Biochemist: The target is a D-isomer specific 2-hydroxyacid dehydrogenase NAD-binding domain-containing protein from a Gammaproteobacteria bacterium, possibly just one domain of it.

Its sequence is: MRFHRLIHLFERQQQAKHWEELTQRPAPDVTVGIMGLGKLGEALARQLKTLNYRLIGYRRSAVEIEGVEIFHGADQVKTFLGRAEILVLLMPATQETRHILNEETLAYLPTGAFVINAGRGDLIDEPALLSALDSGHLGGAALDVFEQEPLPEENPLWNHPKVLVTPHIGSITFPPTACRYIADAIRDHKATGQWPNLVKTEAGY

The starting antibody Fv is: VH: EVQLVQSGAEVKKPGESLRISCKGSGYDFEDYWLTWVRQMPGKGLEWMGRILAWMGLTNYSPSFQGHVTISADKSISTAYLQWSSLKASDTAMYYCARNGSYDSYGLDYWGQGTLVTVSS VL: DIQMTQSPSSLSASVGDRVTITCRASQSISKYLNWYQQKPGKAPKLLIYAASSLQSGVPSRFSGSGSGTDFTLTISSLQPEDFATYYCQQDYSGSRETFGQGTKVEIK

Computed backbone of the complex, before any changes:
């Protein structure tokens, strides 16, 4: 149910994005943090940079990337996470990245932050994610990957009201589309104090 | 060969501070989570927390949050477990252990243990 | 936190016996269940990871099975060196791992 509505919203946003580019609409005033600045992460950063997001990135060493404020090493991870209103996970699966997003690191995110996981499922400690969503610390999550795939039918993520679950689409359009939709919602929330209603399709489109 | 070598046994009084160590060798120390485990005399294993040294990230069991500090010095491949104020109930054997890789889970290598005795 | 309950707490067995130890999680942990052996005065030793994968150097008489909430460690023919305490542990939640309370295997 919620999955179908959000997929419809993503499809509409793709068409509206094209139309909006013709009208030159500016990007929302939102900070996007990228964890995983490999090939895909740099491509996402280039896409978001052309749309004027505020971009920050985290990596092991200090390497400059145009248009992205880079945080690195052991002393800067908390500062990086604390500034990410939308956190995008694109790290490869390794022994060091397993459950990199866990109870402590989720707590460093600002209240109302959103998490997009388009990397690997084992980047997120799922019990910790659920706890952060349930407590209200996170505003929501968009998940294309899971630690166990296919996602077990009993997994609480399927029916969580703040979670978009996609069936491992792996689309390169998922992260930028999710970022724009979430960024618009965050901007509207900052202006009104309320989350805007998701587009609901009552009958027909 | 992967090895974890811990510091020697300690005898302390309540209220004293203590730091014990775990030195890793034979692998890229800072790239693996390292876990601390407590075992009270005659009792089972208790997970205390873990650290990933290159990011400086830690996680703590709620039972130990605020009572111990886990840290590491990656330049000497060493993790630490520290108390600012020991209690008699901290009397236990303390193990460090390495978390396995992505394709191999579990605590695959263990230190020999450090016995900490806290008595008045 | 995810609670891990082992059964039995202790058992007595003879050399050559088939031994079965169970571990139950308070919620689904998929296959993220590990088994350890600990002998008196020694550090624990990993036997089984990911519910059923045998750690290198561990004899084939040890096997693990299960998924979700119910897991089993089996020793097909108990040997003298197998008298020890056995622990299960979940690492489904990497930031909040937990151990079972242990099962002591004693000489009958």

Where is the site?

Structural biologist: It centres on the target loop around Q95, E96, R98 and H99. On one side lie Y58, R60, V77 and I100, and on the other the acidic E103, E104, D125, E126 and E147. Antibody residues carry H: or L: and are numbered sequentially along each chain, while target residues have no prefix. All structures and effects here are computed, not measured, with the predicted complexes assessed at their interface.

Biochemist: What does Y to D at position L:92, in CDR-L3, do?

Structural biologist: It is predicted to be highly damaging. L:Y92 rests against P127 and hydrogen bonds to E126, while its backbone bonds to H99. The mutant has no reliable placement on the target. Aspartate gives up the ring and brings negative charge near E126, and either could be responsible. The starting design remains the baseline.

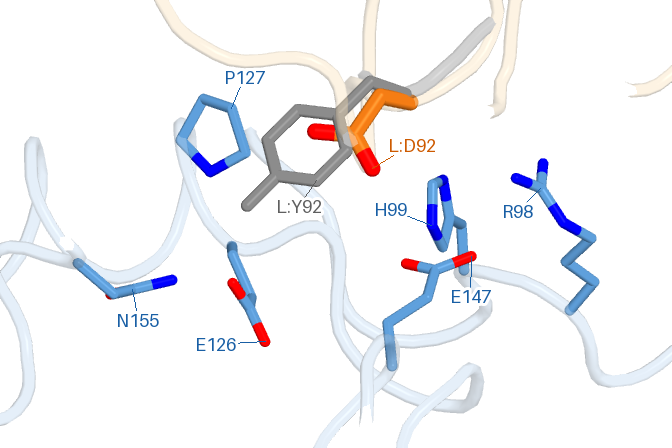
Y to D at L:92, overlaid on the baseline pose near H99, E126 and P127, with the old side chain gray, the new one orange and target residues blue. Throughout, dashed lines are the polar contacts of just the one model drawn; the text follows the consensus of the predictions, so the two can differ.

Biochemist: How about L to R at position H:52 with Y to F at position H:102?

Structural biologist: The pair is predicted to be severely damaging. H:L52 in CDR-H2 lies against E96, and H:Y102 in CDR-H3 touches A93, T94 and D122 and hydrogen bonds to R120. Arginine may be too long for the leucine's space, and phenylalanine lacks the hydroxyl. The mutant's pose is uncertain, and I cannot separate the two effects.

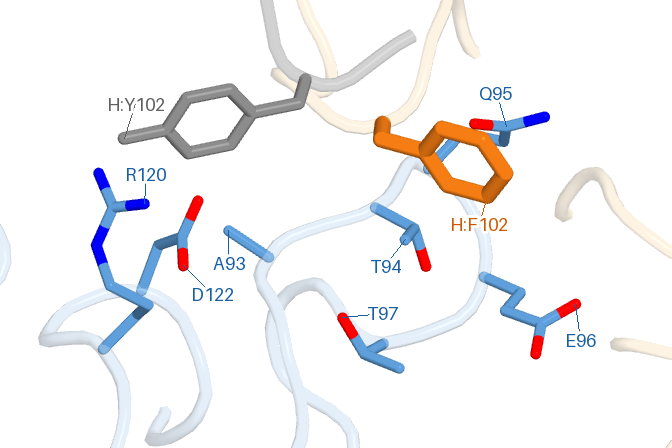
Y to F at H:102, overlaid on the baseline pose near A93, T94, R120 and D122.

Biochemist: And Y to F at position H:32 with N to I at position H:99?

Structural biologist: This mutant is predicted to be advantageous, and it becomes the baseline. In CDR-H1, H:F32 leans on Q95 just as the tyrosine does, so that contact needs no hydroxyl. H:99 in CDR-H3 has no lasting contact with the target as either residue. Both swaps add nonpolar character, but the contacts explain neither the gain nor which swap supplies it.

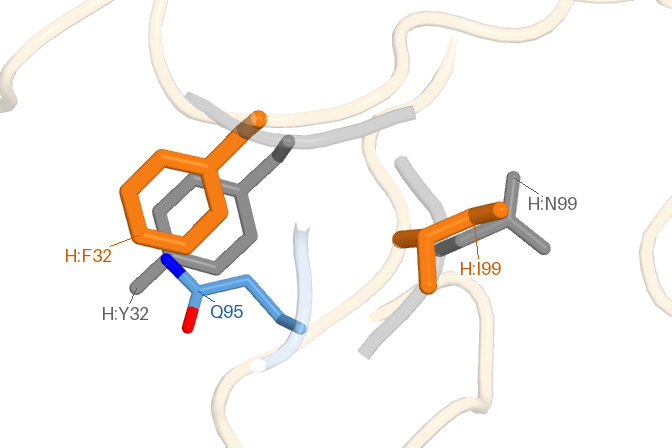
Y to F at H:32 and N to I at H:99, with target Q95.

Biochemist: What happens with D to E at position H:103 plus Y to L at position L:92?

Structural biologist: Together they are predicted to be very damaging. H:D103 in CDR-H3 makes no steady contact, whereas L:Y92 still sits against P127 in this baseline. With both swaps, the antibody finds no dependable position. The lost ring is the natural suspect, though this pair alone cannot establish that.

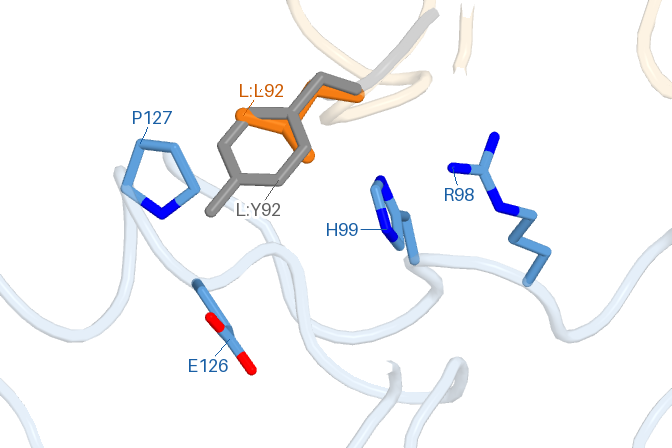
Y to L at L:92, overlaid on the baseline pose near H99, E126 and P127.

Biochemist: Then what about Y to L at position L:92 by itself?

Structural biologist: That too is predicted to be strongly damaging. The tyrosine's contact with P127 gives way to an uncertain pose, so this swap is enough to account for the previous result. Since both aspartate and neutral leucine fare badly, charge cannot be the whole story. I infer that the flat aromatic ring suits the proline, perhaps helped by its hydroxyl.

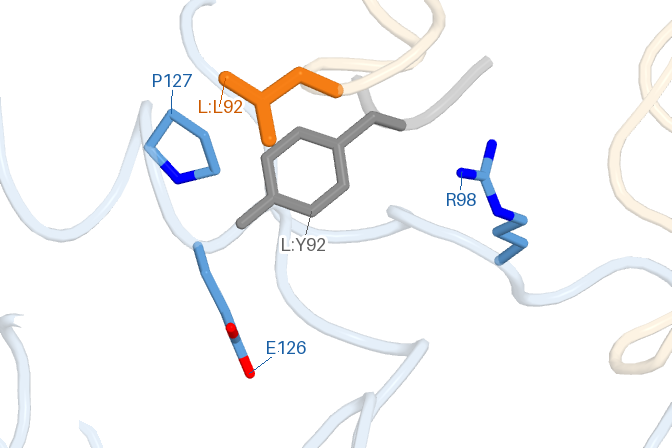
Y to L at L:92, with target R98, E126 and P127.

Biochemist: Also in CDR-L3, how do S to P at position L:93 and R to F at position L:96 fare?

Structural biologist: Heavy damage is predicted. L:S93 hydrogen bonds to D125, and L:R96 lies along E103 and forms salt bridges with E103 and E104. Proline cannot donate a hydrogen bond and constrains the loop, while phenylalanine has no charge to offer the glutamates. Either could explain why the mutant lacks a convincing pose.

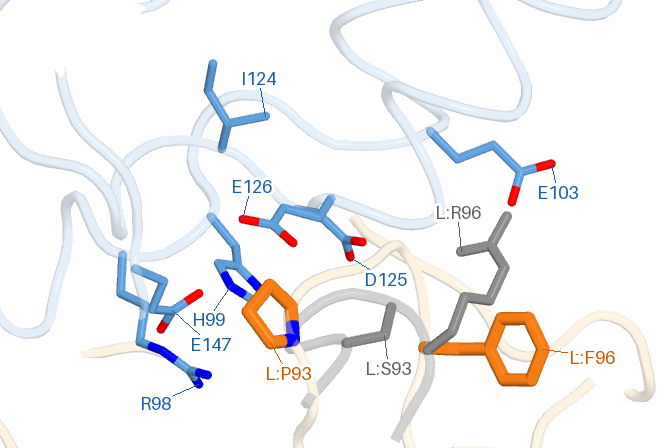
S to P at L:93 and R to F at L:96, overlaid on the baseline pose near E103 and D125.

Biochemist: What about M to L at position H:55 with N to D at position H:59, both in CDR-H2?

Structural biologist: They are predicted to be very damaging, leaving the placement unresolved. H:M55 nestles against Y58 and I100, and H:N59 hydrogen bonds to N102 and E104. Branched leucine may fit less well than flexible methionine. Aspartate replaces a hydrogen bond donor with a negative charge beside E104, which looks unfavorable, but neither swap is isolated.

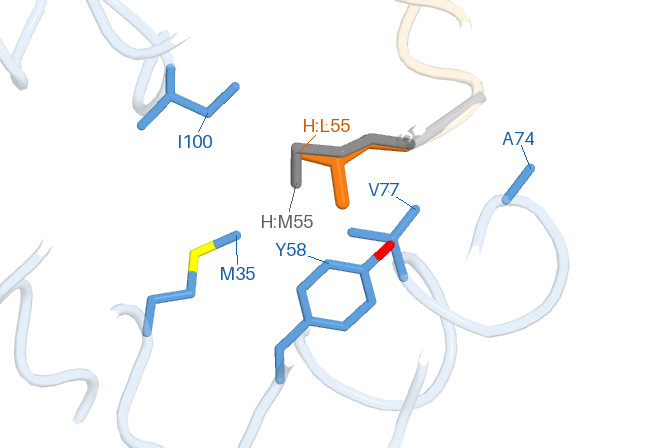
M to L at H:55, overlaid on the baseline pose near Y58, V77 and I100.

Biochemist: And L to N at position H:57, in the same loop?

Structural biologist: This single swap is predicted to be severely damaging. H:L57 covers a largely nonpolar patch formed by V77, I100 and T105, and with asparagine no trustworthy pose emerges. The two side chains are similar in size, so the likely problem is a polar amide on a surface that prefers hydrocarbon.

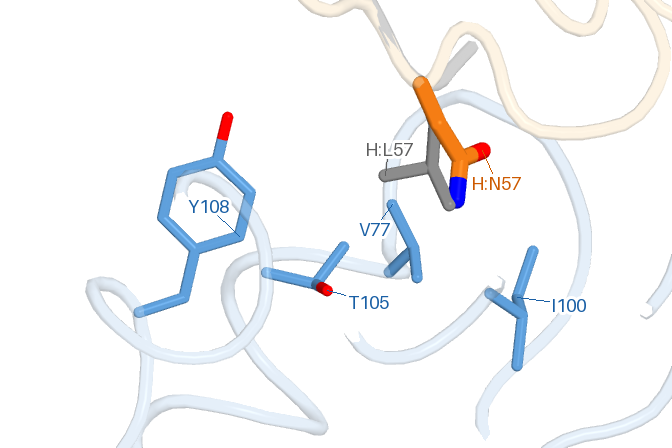
L to N at H:57, overlaid on the baseline pose near V77, I100 and T105.

Biochemist: What does R to N at position L:96 do?

Structural biologist: It is predicted to be highly damaging. The arginine bridges to E103 and E104, whereas the asparagine mutant has no settled orientation. Asparagine is polar but short and neutral, as phenylalanine is neutral, which suggests that this acidic pair needs positive charge and enough reach to deliver it.

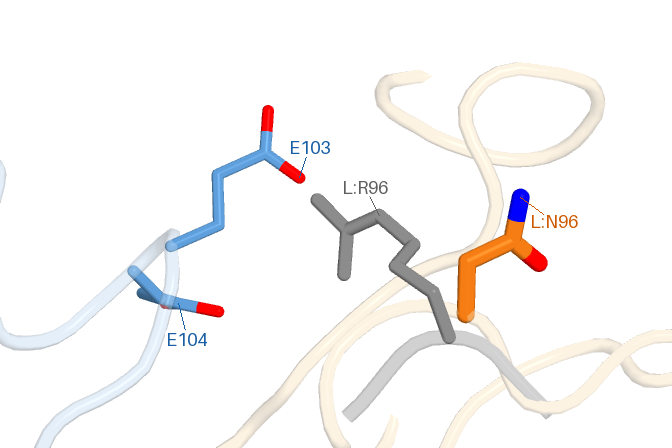
R to N at L:96, with target E103 and E104.

Biochemist: How does D to E at position H:103 do alone?

Structural biologist: It is predicted to be advantageous, and we carry it forward as the baseline. Neither acid holds a steady contact with the target. However, neighboring H:Y102 gains a hydrogen bond to D122, and the backbone of framework residue H:Y60 gains one to E104. The longer side chain may adjust how CDR-H3 and the whole Fv sit. Its earlier pairing with leucine at L:92 evidently masks a useful swap.

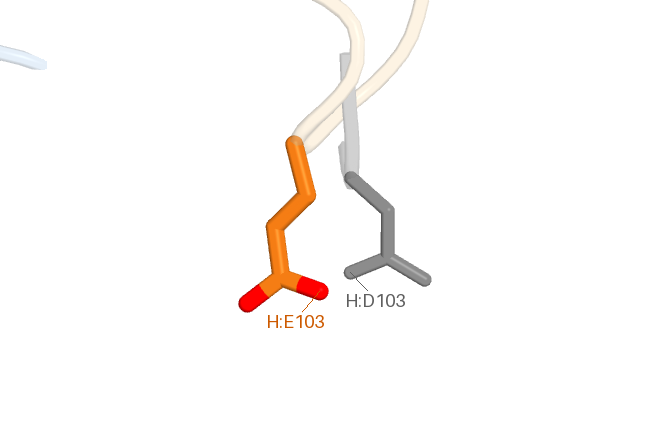
D to E at H:103, with no target residue close enough to draw.

Biochemist: On that baseline, what about Y to L at position L:92 with E to Q at position L:97?

Structural biologist: The combination is predicted to be strongly damaging. L:Y92 rests on P127, L:E97 has no persistent target contact, and the mutant cannot be placed with confidence. Leucine at L:92 is already harmful alone, so this says little about the glutamine.

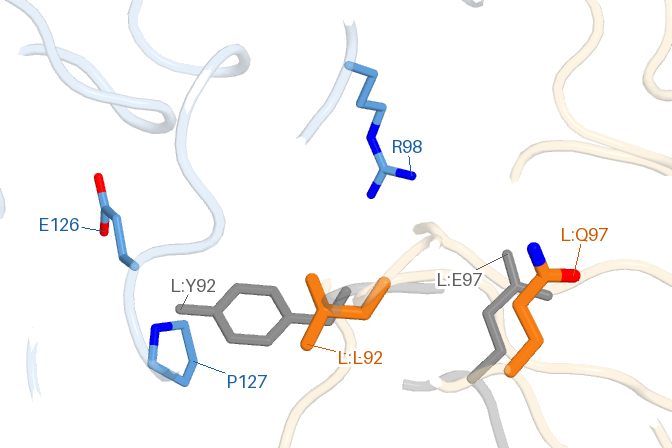
Y to L at L:92 and E to Q at L:97, with target R98, E126 and P127.

Biochemist: And R to Q at position H:50 with S to M at position L:95?

Structural biologist: These are predicted to be very damaging, with no firm pose. H:R50 in CDR-H2 only grazes R98, H99 and N102. L:S95 sits against N102 and hydrogen bonds to D125, so methionine removes a hydroxyl and may crowd that spot. Losing a positive charge near an acidic surface could also contribute.

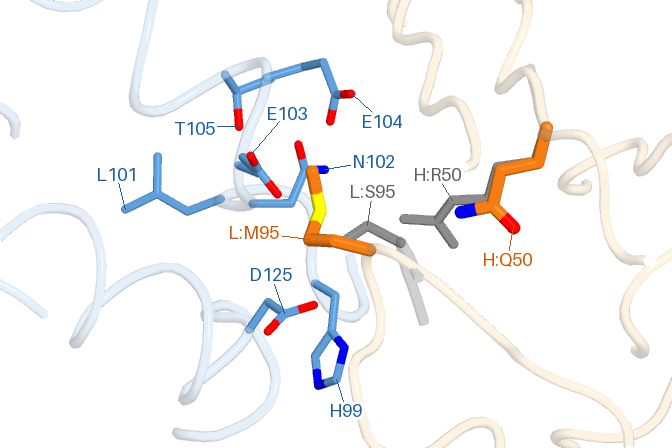
S to M at L:95 and R to Q at H:50, overlaid on the baseline pose near H99, N102 and D125.

Biochemist: What about R to L at position H:50 with L to A at position H:52?

Structural biologist: Again the swaps are predicted to be severely damaging, and the pose becomes doubtful. Alanine would leave a gap where H:L52 meets E96, and leucine removes the charge of the lightly touching H:R50. Every mutant at either position fares badly, but each carries a second swap, so the blame stays open.

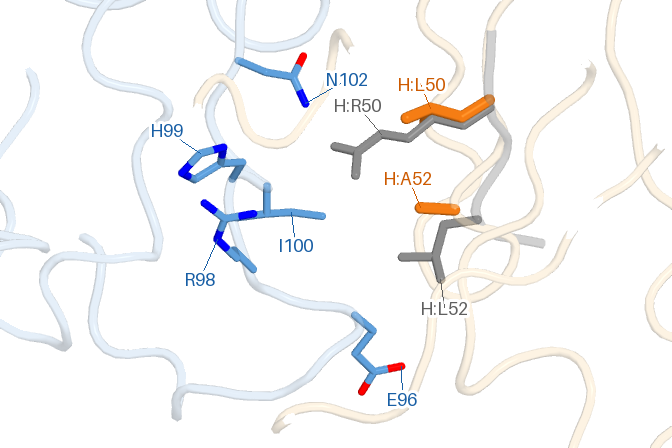
R to L at H:50 and L to A at H:52, overlaid on the baseline pose near E96, R98 and H99.

Biochemist: What does E to Q at position L:97 do by itself?

Structural biologist: It is predicted to be highly damaging, so the baseline stands. Neither residue steadily touches the target, yet the interface shifts. The backbone of L:Y92 gains hydrogen bonds to R98 and H99, but H:W54 loses its packing against E96, and H:Y102 loses both its contact with A93 and its bond to D122. The glutamate may help organize the antibody's own loops, though that is an inference.

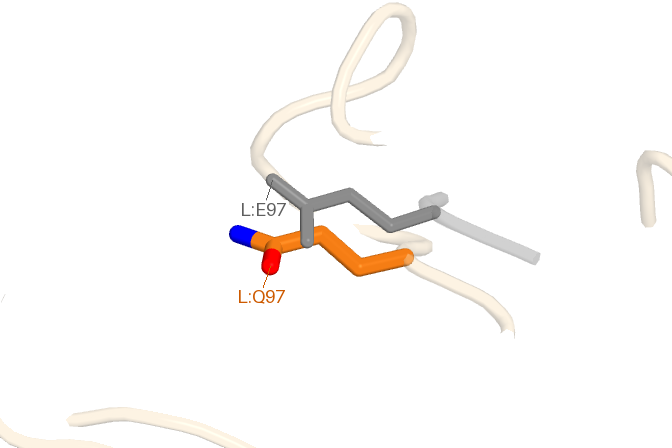
E to Q at L:97, with no target residue close enough to draw.

Biochemist: Which design is best overall?

Structural biologist: The one carrying H:F32, H:I99 and H:E103. It is predicted to be far better than the start, with a confidently modelled interface.

Its sequence is: VH: EVQLVQSGAEVKKPGESLRISCKGSGYDFEDFWLTWVRQMPGKGLEWMGRILAWMGLTNYSPSFQGHVTISADKSISTAYLQWSSLKASDTAMYYCARIGSYESYGLDYWGQGTLVTVSS VL: DIQMTQSPSSLSASVGDRVTITCRASQSISKYLNWYQQKPGKAPKLLIYAASSLQSGVPSRFSGSGSGTDFTLTISSLQPEDFATYYCQQDYSGSRETFGQGTKVEIK

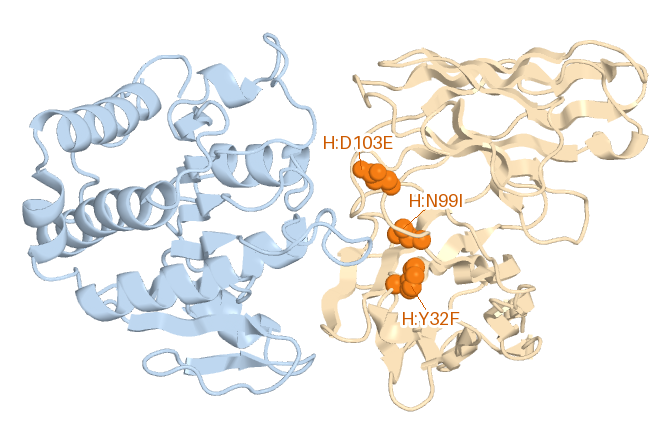
The final complex, with the target pale blue, the binder pale orange and side chains that differ from the start as orange spheres.

Biochemist: So what does this target want from a binder?

Structural biologist: The predictions favor tyrosine at L:92 against P127, a long positive side chain at L:96 for E103 and E104, and a hydrophobic one at H:57 for V77, I100 and T105. Single swaps support each of these. They also favor glutamate at H:103 and L:97, away from direct contact, and H:F32 together with H:I99.

Evidence from paired swaps is weaker, but suggests keeping small hydroxyl residues at L:93 and L:95 for D125, an amide at H:59, and H:R50, H:L52, H:M55 and H:Y102. The model also relies on H:W54 against Y58, R60 and E96, and on H:E30 and H:D31 pairing with R60, although no mutant tests them.

Avoid removing the ring beside P127, putting polar groups on the nonpolar patch, neutralizing the partner of the acidic pair, or assuming that a residue without target contacts is free to change.